Biochemist: The target is a CSD domain-containing protein from Nitrobacteraceae: MYTGTLVKYLDKRGFGFIAIGAGTDDDRAFFVHISELQKAGVDIPRVGEEFLFDVAEREDGKTRAINLRAL

The starting antibody Fv is: VH: QVQLQQSGAEVKKPGESLKISCKGSGYSFTYRSVGWVRQMPGKGLEWMGIINIGKSNTRYSPSFQGQVTISADKSISTAYMQWSSLKASDTAMYYCARQDFVIDEEYESATLLKGFIWGQGTMVTVSS VL: DIQMTQSPSTLSASVGDRVTITCRASQSISSYLAWYQQKPGKAPKLLIYQASKLLSGVPSRFSGSESGTEFTLTISSLQPDDFATYYCQQTYKLPYTFGQGTKLEIK

Backbone model:
């Protein structure tokens, strides 16, 4: 369970990235699909929005933010 | 596209106060950090300090501690540098700079760019 | 503070030359080194981050490498647009210090 901030969103592609390193040197950011944002009640994603979320690993080894809750 | 826009050039006299600004736009990196760099005429680049805009947590280079104030207003994505009493030796170009994320769509990853993207600079001239 | 020692201070070269510029860090910086190009009256432009990673849009004639605490910027075949001042910066530990700069001049 992580807390992070949407730092990038590619509107035409339908995905973005949530970063966890606010105020630190931690540089990790996690891919988030628009469907996960929509499940959390965010129809129009905006950079700067904060979320509680989990990270899931896919079969190909890639990771994604899931189970988002808007803060 | 994504830019840091700095306030305009300033011509001041010793003893005057000054506040200059640096505003982010586009994918503003407002929850992260904005750094400040001085370049005296004909000289190299000097790191002055950095502020995390979201936390308002400021770290100064030792030689600049107590010489300037770095601050931010998160609501308008703006960082500031402020002098209470300018000296002729403050004559310089002042840059703000930020980090960004580099996206790799193939690997579904974003990496914090460990380098800086710069504003256009604010020339401050202090002369009697 | 981590000191960055950059050399040479001035480099004279001709279009088509291969040039190298070196920075040495006073301690390990875990590849967190950036290279910038600055032209008179302009802000520095990021060329390379993490010692060897080229920023998108930067010509491929620029490259970076490292060995221990020594970092090198190489321009494989100089073009007229490349005459500028170059700076390294360590981005490992605050304060994020710069090298003294290298002015690349036309011979």
């Amino acid at each position: 369970m992580y807390t992070g901030t949407l730092v990038k969103y590619l509107d035409k592609r339908g995905f973005g990235f949530i970063a966890i390193g606010a105020g630190t040197d931690d540089d990790r950011a996690f891919f988030v699909h628009i469907s996960e944002l929509q499940k959390a009640g965010v129809d129009i994603p905006r950079v700067g929005e904060e979320f509680l979320f989990d990270v899931a690993e896919r079969e190909d080894g890639k990771t994604r933010a899931i189970n988002l809750r808007a803060l | 596209q994504v830019q840091l826009q700095q306030s305009g050039a300033e011509v001041k006299k010793p003893g005057e106060s000054l506040k200059i600004s640096c505003k982010g736009s586009g994918y503003s990196f407002t929850y992260r950090s904005v750094g400040w760099v001085r370049q005296m005429p004909g000289k190299g680049l000097e790191w002055m300090g950095i502020i995390n805009i979201g936390k308002s947590n400021t770290r100064y280079s030792p030689s600049f501690q107590g010489q300037v104030t770095i601050s931010a207003d998160k609501s308008i994505s703006t960082a500031y540098m402020q002098w209470s009493s300018l000296k002729a030796s403050d004559t310089a170009m002042y840059y703000c700079a930020r980090q960004d994320f580099v996206i790799d769509e193939e690997y579904e990853s974003a990496t914090l760019l460990k380098g800086f993207i710069w504003g256009q600079g604010t020339m401050v001239t202090v002369s009697s | 503070d981590i000191q960055m020692t950059q050399s040479p201070s001035t480099l004279s070269a001709s279009v088509g030359d291969r040039v190298t510029i070196t920075c040495r860090a006073s301690q390990s910086i875990s590849s967190y080194l950036a290279w910038y190009q600055q032209k008179p009256g302009k802000a520095p432009k990021l060329l390379i981050y993490q010692a060897s990673k080229l920023l998108s849009g930067v010509p491929s004639r620029f490259s970076g490498s490292e060995s221990g605490t020594e970092f090198t910027l190489t321009i494989s075949s100089l073009q007229p647009d490349d005459f500028a001042t170059y700076y390294c910066q360590q981005t490992y530990k605050l304060p994020y210090t710069f090298g003294q700069g290298t002015k690349l001049e036309i011979k």

Where do they meet?

Structural biologist: On target strands bearing V7, K8, F15, F17 and F31, helical R13, and the loop around G21 to D27. Numbering is sequential along each chain; antibody residues are marked VH or VL, and unmarked ones are the target's. All structures and outcomes here come from computation, not experiment.

Biochemist: With VH Y to E at position 31 and F to R at position 101, does predicted binding drop?

Structural biologist: Yes, it drops. In the parent sequence, VH Y31 rests on T5, and VH F101 in CDR-H3 on V7, K8, A19 and A29. Charges probably suit these largely nonpolar contacts poorly, but the mutant has no reliable pose.

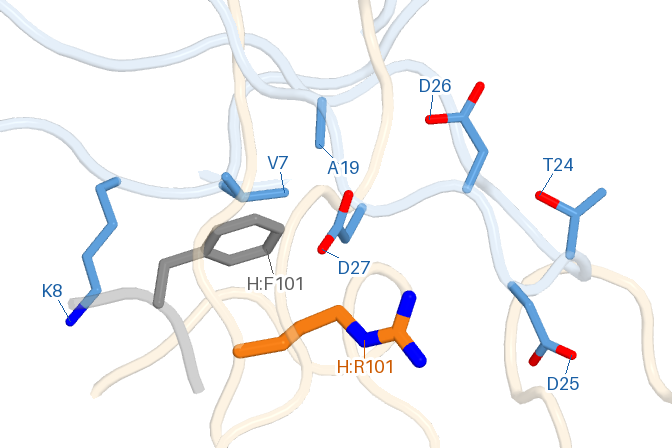
VH F to R at position 101 near V7, K8 and A19, with the old side chain gray, the new orange and target residues blue. In every panel, a dashed line is a polar contact in that particular model; the text follows the consensus of the predictions, so the two can differ.

Biochemist: How do VH R to H at position 32 and A to T at position 110 look?

Structural biologist: Poor; predicted binding deteriorates. VH R32 hydrogen-bonds to the G21 and T24 backbone, and VH A110 lies against F17. Histidine may fall short, or threonine crowd the ring; the mutant's placement is uncertain.

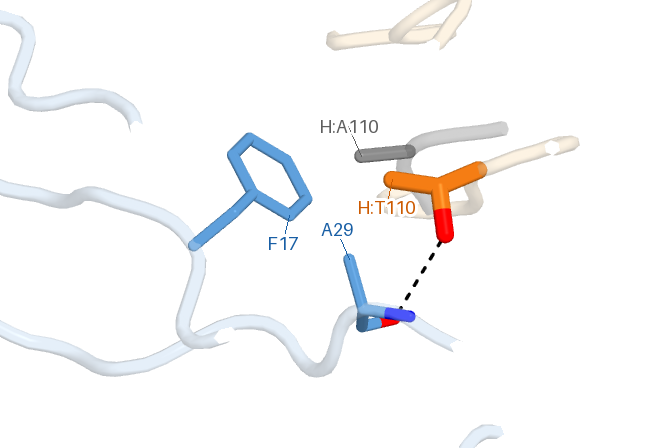
VH A to T at position 110, beside F17 and A29.

Biochemist: Would VH Y to H at position 31 and L to H at position 112 hold more firmly?

Structural biologist: No, less firmly, by prediction. The parent's contacts are VH Y31 with T5 and VH L112 with D27. Neither histidine can be placed confidently, so the cause stays open.

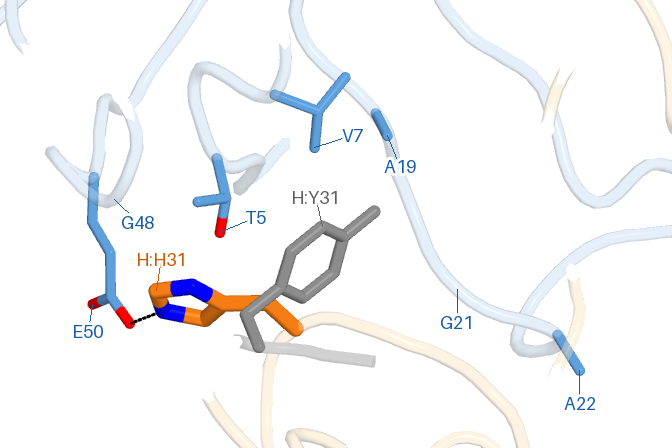
VH Y to H at position 31, near T5 and V7.

Biochemist: Is binding worse or better with VH Y to F at position 27 and D to E at position 100?

Structural biologist: Predicted worse. VH Y27 leans on K8, which salt-bridges to VH D100. Losing a hydroxyl or lengthening the acid may disturb that, though no dependable pose emerges. The starting sequence remains the parent.

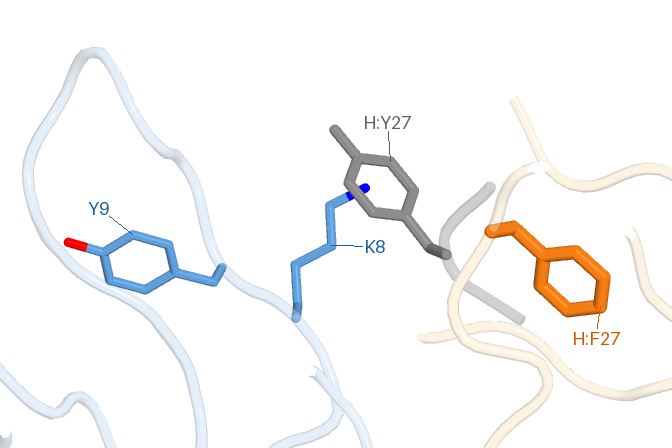
VH Y to F at position 27, beside K8 and Y9.

Biochemist: Does binding fall with VH N to Y at position 52 and E to L at position 108?

Structural biologist: No, it is predicted to rise. In CDR-H2, VH N52 only grazes A22 and G23, whereas tyrosine settles on G23. VH L108 gives up salt bridges to R58 and R64 but adds F15 to its F31 contact, plausibly suiting those rings. Both swaps enter the parent sequence.

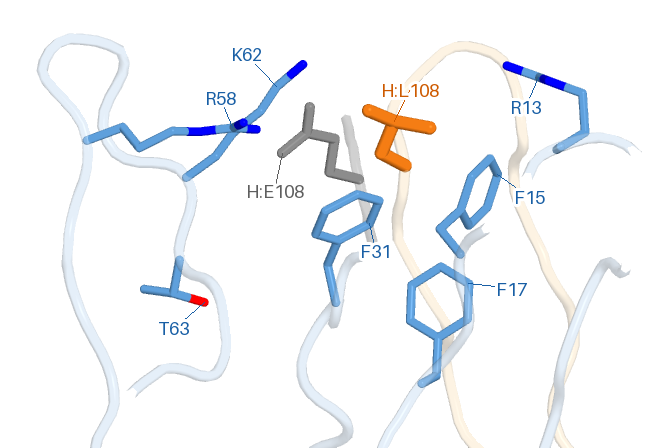
VH E to L at position 108, among F15, F31 and R58.

Biochemist: How about VH S to I at position 109 and L to R at position 112?

Structural biologist: Very poor; predicted binding deteriorates sharply. VH S109 brushes F17, and VH L112 rests on D27. Arginine might seem a natural partner for that aspartate, but no trustworthy pose supports the pairing.

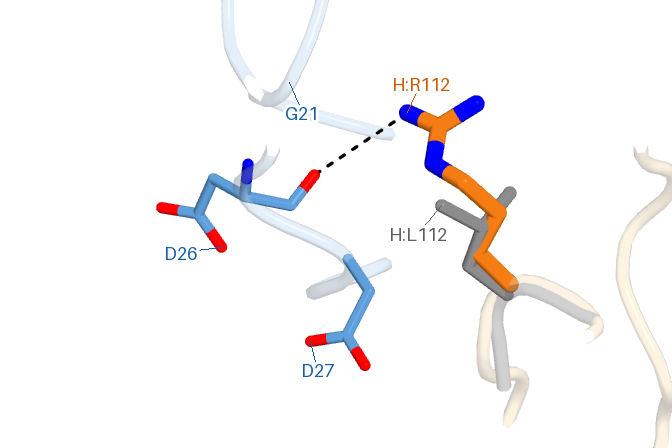
VH L to R at position 112, near D26 and D27.

Biochemist: Would VH F to N at position 101 and L to I at position 112 tighten the hold?

Structural biologist: No, the predicted hold is far weaker, with no reliable pose. Isoleucine reshapes the D27 contact, while small, polar asparagine probably cannot replace the ring covering V7, A19 and A29.

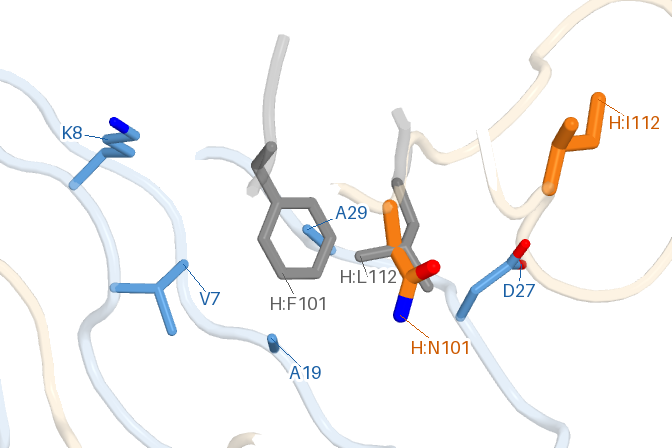
VH F to N at position 101 and L to I at position 112, near V7, A19, D27 and A29.

Biochemist: Worse or better with VH Y to R at position 52 and F to R at position 101?

Structural biologist: Far worse, as modelled. The rings against G23 and the V7 patch both become flexible cations. Lost packing is a likely cause, though the new contacts are uncertain.

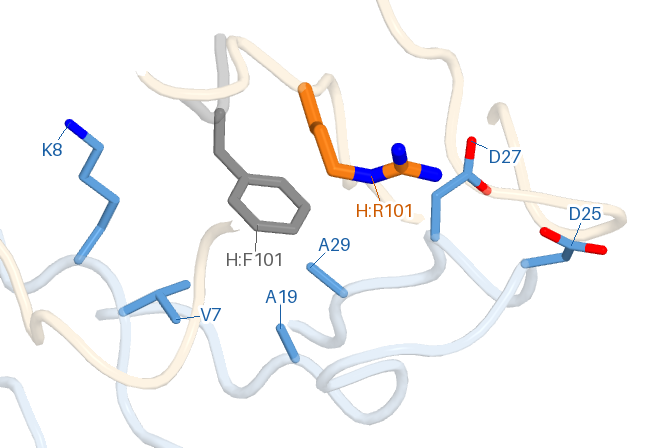
VH F to R at position 101, near V7, A19 and A29.

Biochemist: Does binding decline with VH Y to H at position 52 and L to Q at position 112?

Structural biologist: Yes, steeply in the prediction. More polar side chains replace those on G23 and D27, perhaps weakening the packing, but the pose is unresolved. The parent sequence stands.

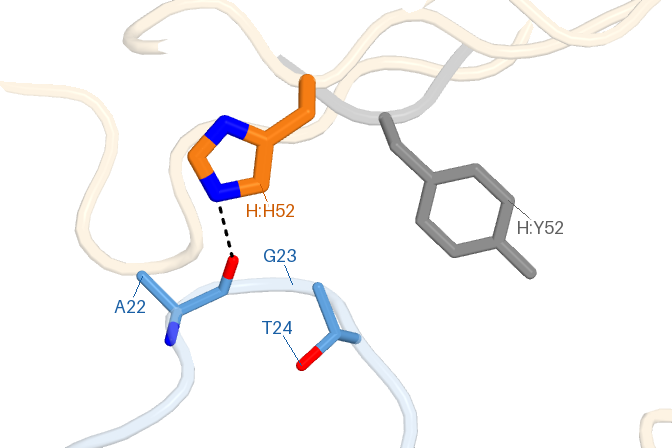
VH Y to H at position 52, beside A22, G23 and T24.

Biochemist: How does VH I to V at position 103 look?

Structural biologist: Promising; predicted binding improves. Valine keeps isoleucine's contacts with K8 and F17 and adds L10, suggesting that the smaller side chain seats better. It is carried forward.

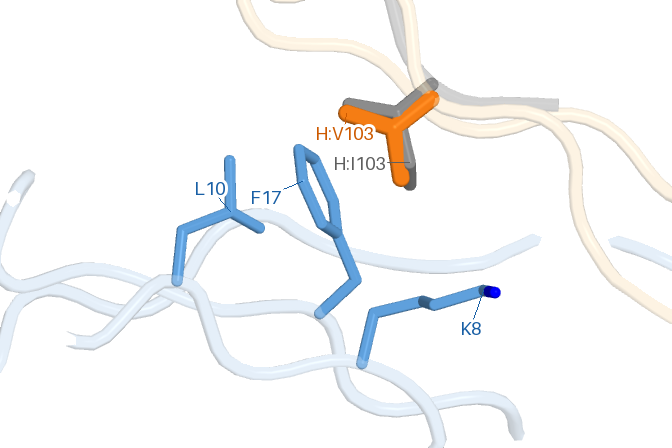
VH I to V at position 103, among K8, L10 and F17.

Biochemist: Would VH R to L at position 32 and L to I at position 112 grip harder?

Structural biologist: No, the computed grip weakens. VH R32 now only skims T5, and its replacement skims G23; VH I112 still meets D27. These contacts don't explain the loss.

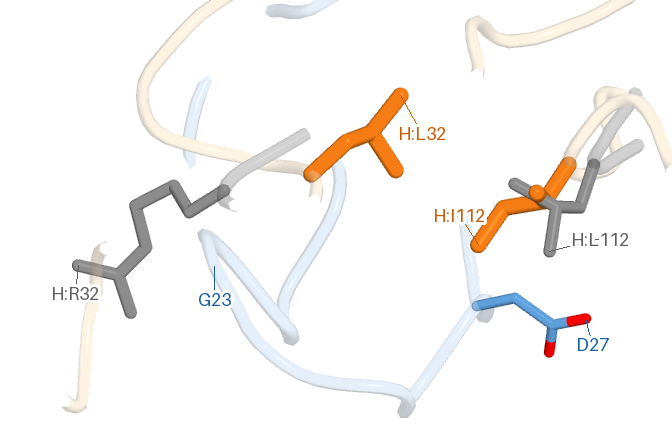
VH R to L at position 32 and L to I at position 112, near G23 and D27.

Biochemist: Worse or better with VH Y to E at position 107 and VL L to Y at position 94?

Structural biologist: Predicted better. VH E107 retains the backbone hydrogen bond to K62, adds one to R58, and salt-bridges to K62. In CDR-L3, VL Y94 reaches D25, where leucine makes no steady contact. The pose also shifts, pairing VH R59 with D25, so credit is hard to assign. Both swaps stay.

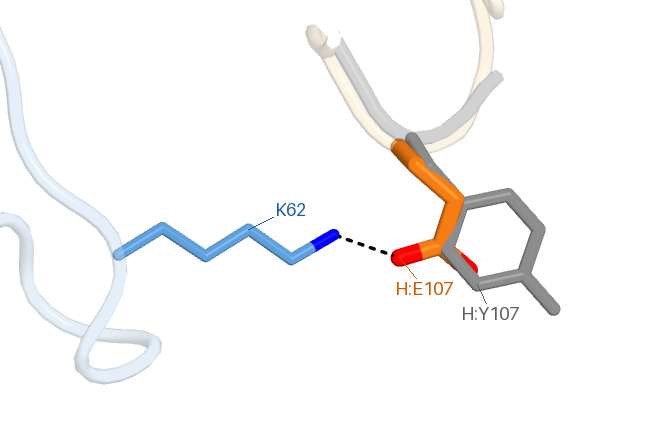
VH Y to E at position 107, beside K62.

Biochemist: Does binding go down with VH F to W at position 101 and VL Y to R at position 32?

Structural biologist: No, the prediction goes up. The larger ring keeps V7, K8, A19 and A29 and extends to D27. VL R32 salt-bridges to D27, which tyrosine hardly reaches, while VH K114 loses its bridge there. Either swap may help; both are kept.

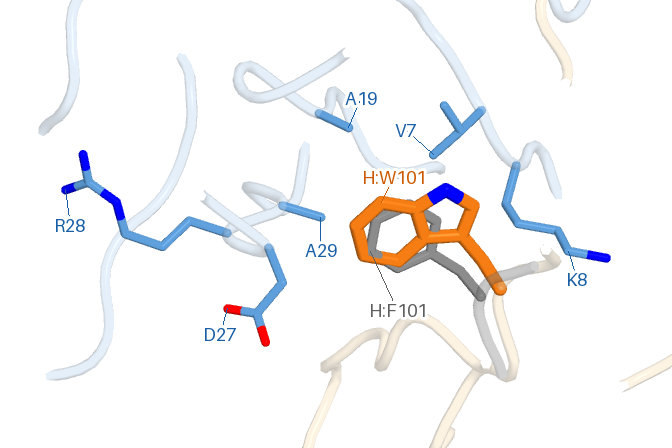
VH F to W at position 101, among V7, K8, A19, D27 and A29.

Biochemist: How do VH R to G at position 59 and V to P at position 103 look?

Structural biologist: Very poor; predicted binding falls heavily, and the pose is uncertain. Glycine cannot bridge to D25, and proline may distort CDR-H3 where valine meets K8, L10 and F17.

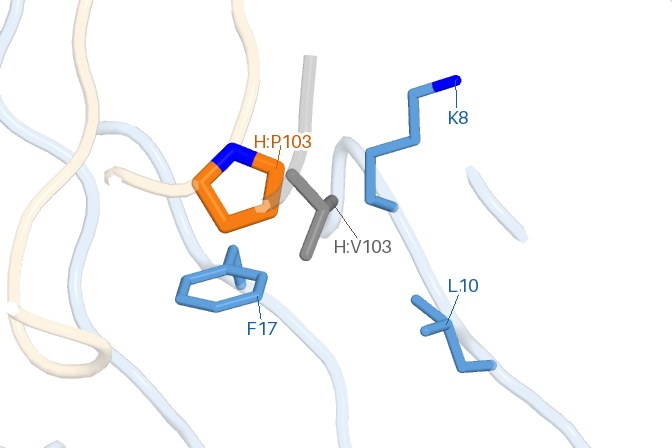
VH V to P at position 103, near K8, L10 and F17.

Biochemist: Would VH Y to R at position 52, by itself, hold more firmly?

Structural biologist: No, less firmly in the model. Arginine scarcely meets G23, and VH E107 and VH L108 lose contacts with R58. This isolated swap suggests that the exposed glycine backbone prefers a flat ring. Tyrosine stays.

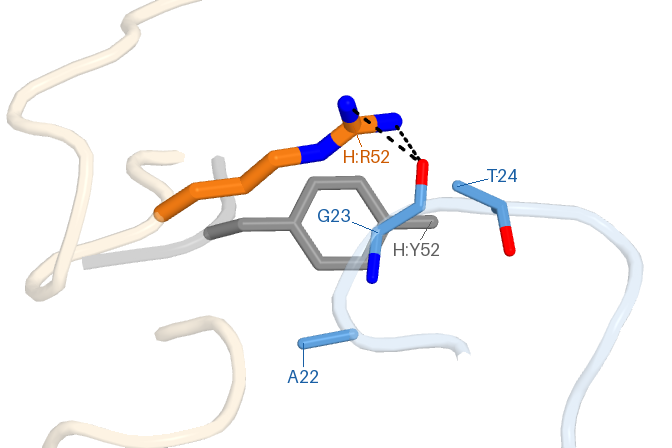
VH Y to R at position 52, beside A22, G23 and T24.

Biochemist: Worse or better with VH Y to S at position 31 and S to Y at position 33?

Structural biologist: Better, as computed. In CDR-H1, VH S31 abandons tyrosine's contacts, by now V47 and G48. VH Y33, unlike serine, lies on G23 and hydrogen-bonds to the G21, G23 and T24 backbone. That plausibly outweighs the losses, including VH R59's bridge to D25. Both join the parent sequence.

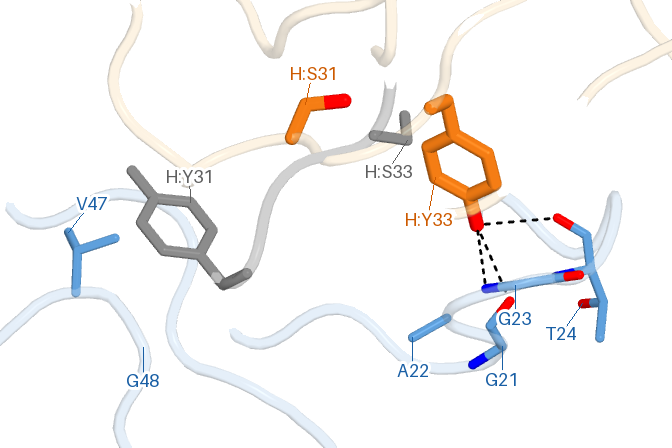
VH S to Y at position 33 and Y to S at position 31, near G21, G23, T24 and V47.

Biochemist: Does binding drop with VH Y to D at position 33 and L to R at position 108?

Structural biologist: Yes, a drop is predicted. VH D33 loses the backbone hydrogen bonds and only grazes G23. VH R108 keeps F31 but loses F15 and brings positive charge near R58. Either could hurt.

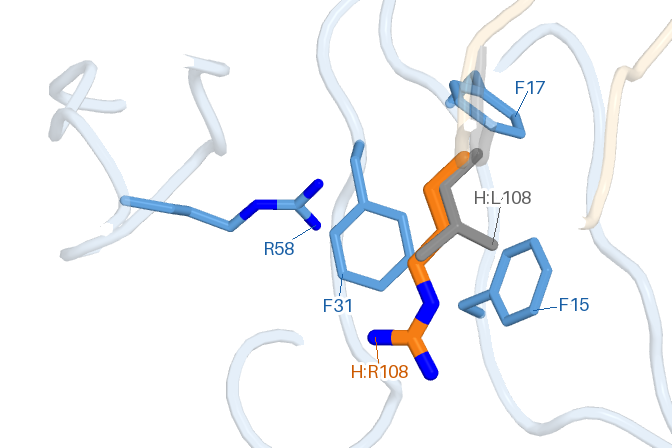
VH L to R at position 108, near F15, F31 and R58.

Biochemist: How do VH K to R at position 55 and L to D at position 108 look?

Structural biologist: Very poor; predicted binding deteriorates greatly despite new salt bridges. VH R55 pairs with E50, where lysine merely brushes A22, and VH D108 pairs with R58 and K62. But VH D108 loses F15, VH W101 loses K8, and VH V103 loses L10. The bridges apparently cannot repay that packing.

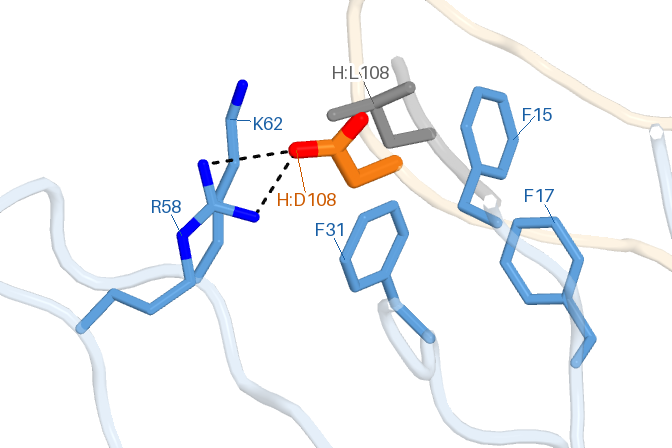
VH L to D at position 108, among F15, F31, R58 and K62.

Biochemist: Which design is best overall?

Structural biologist: The one carrying VH S31, Y33, Y52, W101, V103, E107 and L108, with VL R32 and Y94. It is predicted to bind far better than the start, with a confident interface: VH: QVQLQQSGAEVKKPGESLKISCKGSGYSFTSRYVGWVRQMPGKGLEWMGIIYIGKSNTRYSPSFQGQVTISADKSISTAYMQWSSLKASDTAMYYCARQDWVVDEEELSATLLKGFIWGQGTMVTVSS VL: DIQMTQSPSTLSASVGDRVTITCRASQSISSRLAWYQQKPGKAPKLLIYQASKLLSGVPSRFSGSESGTEFTLTISSLQPDDFATYYCQQTYKYPYTFGQGTKLEIK

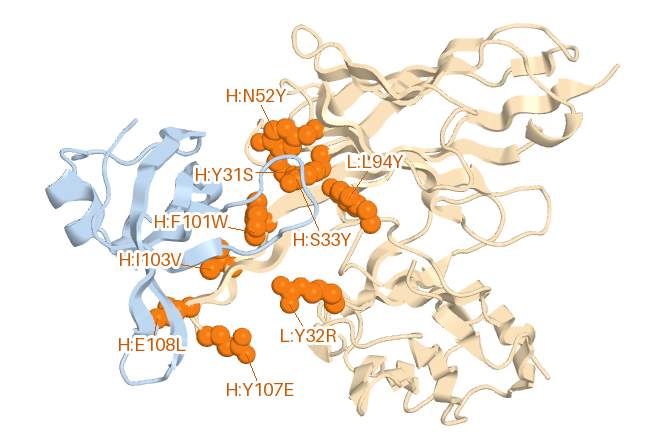
The final complex, target pale blue and binder pale orange, with side chains differing from the start as orange spheres.

Biochemist: So what does this target want?

Structural biologist: The predictions favor nonpolar CDR-H3 side chains across the strands: a large aromatic at VH 101 over V7, A19 and A29, valine at VH 103 by L10 and F17, and leucine at VH 108 on F15 and F31. They favor tyrosines at VH 33, VH 52 and VL 94 along the G21 to D25 loop, and complementary charges around it all: VH E105 for R13, VL R32 and VH K114 for D27. Most swaps come paired, so individual preferences are tentative. The predictions argue against charge at VH 108 even when it makes salt bridges, polar residues at VH 101, proline at VH 103, and replacing VH L112 or the tyrosines at VH 33 and VH 52.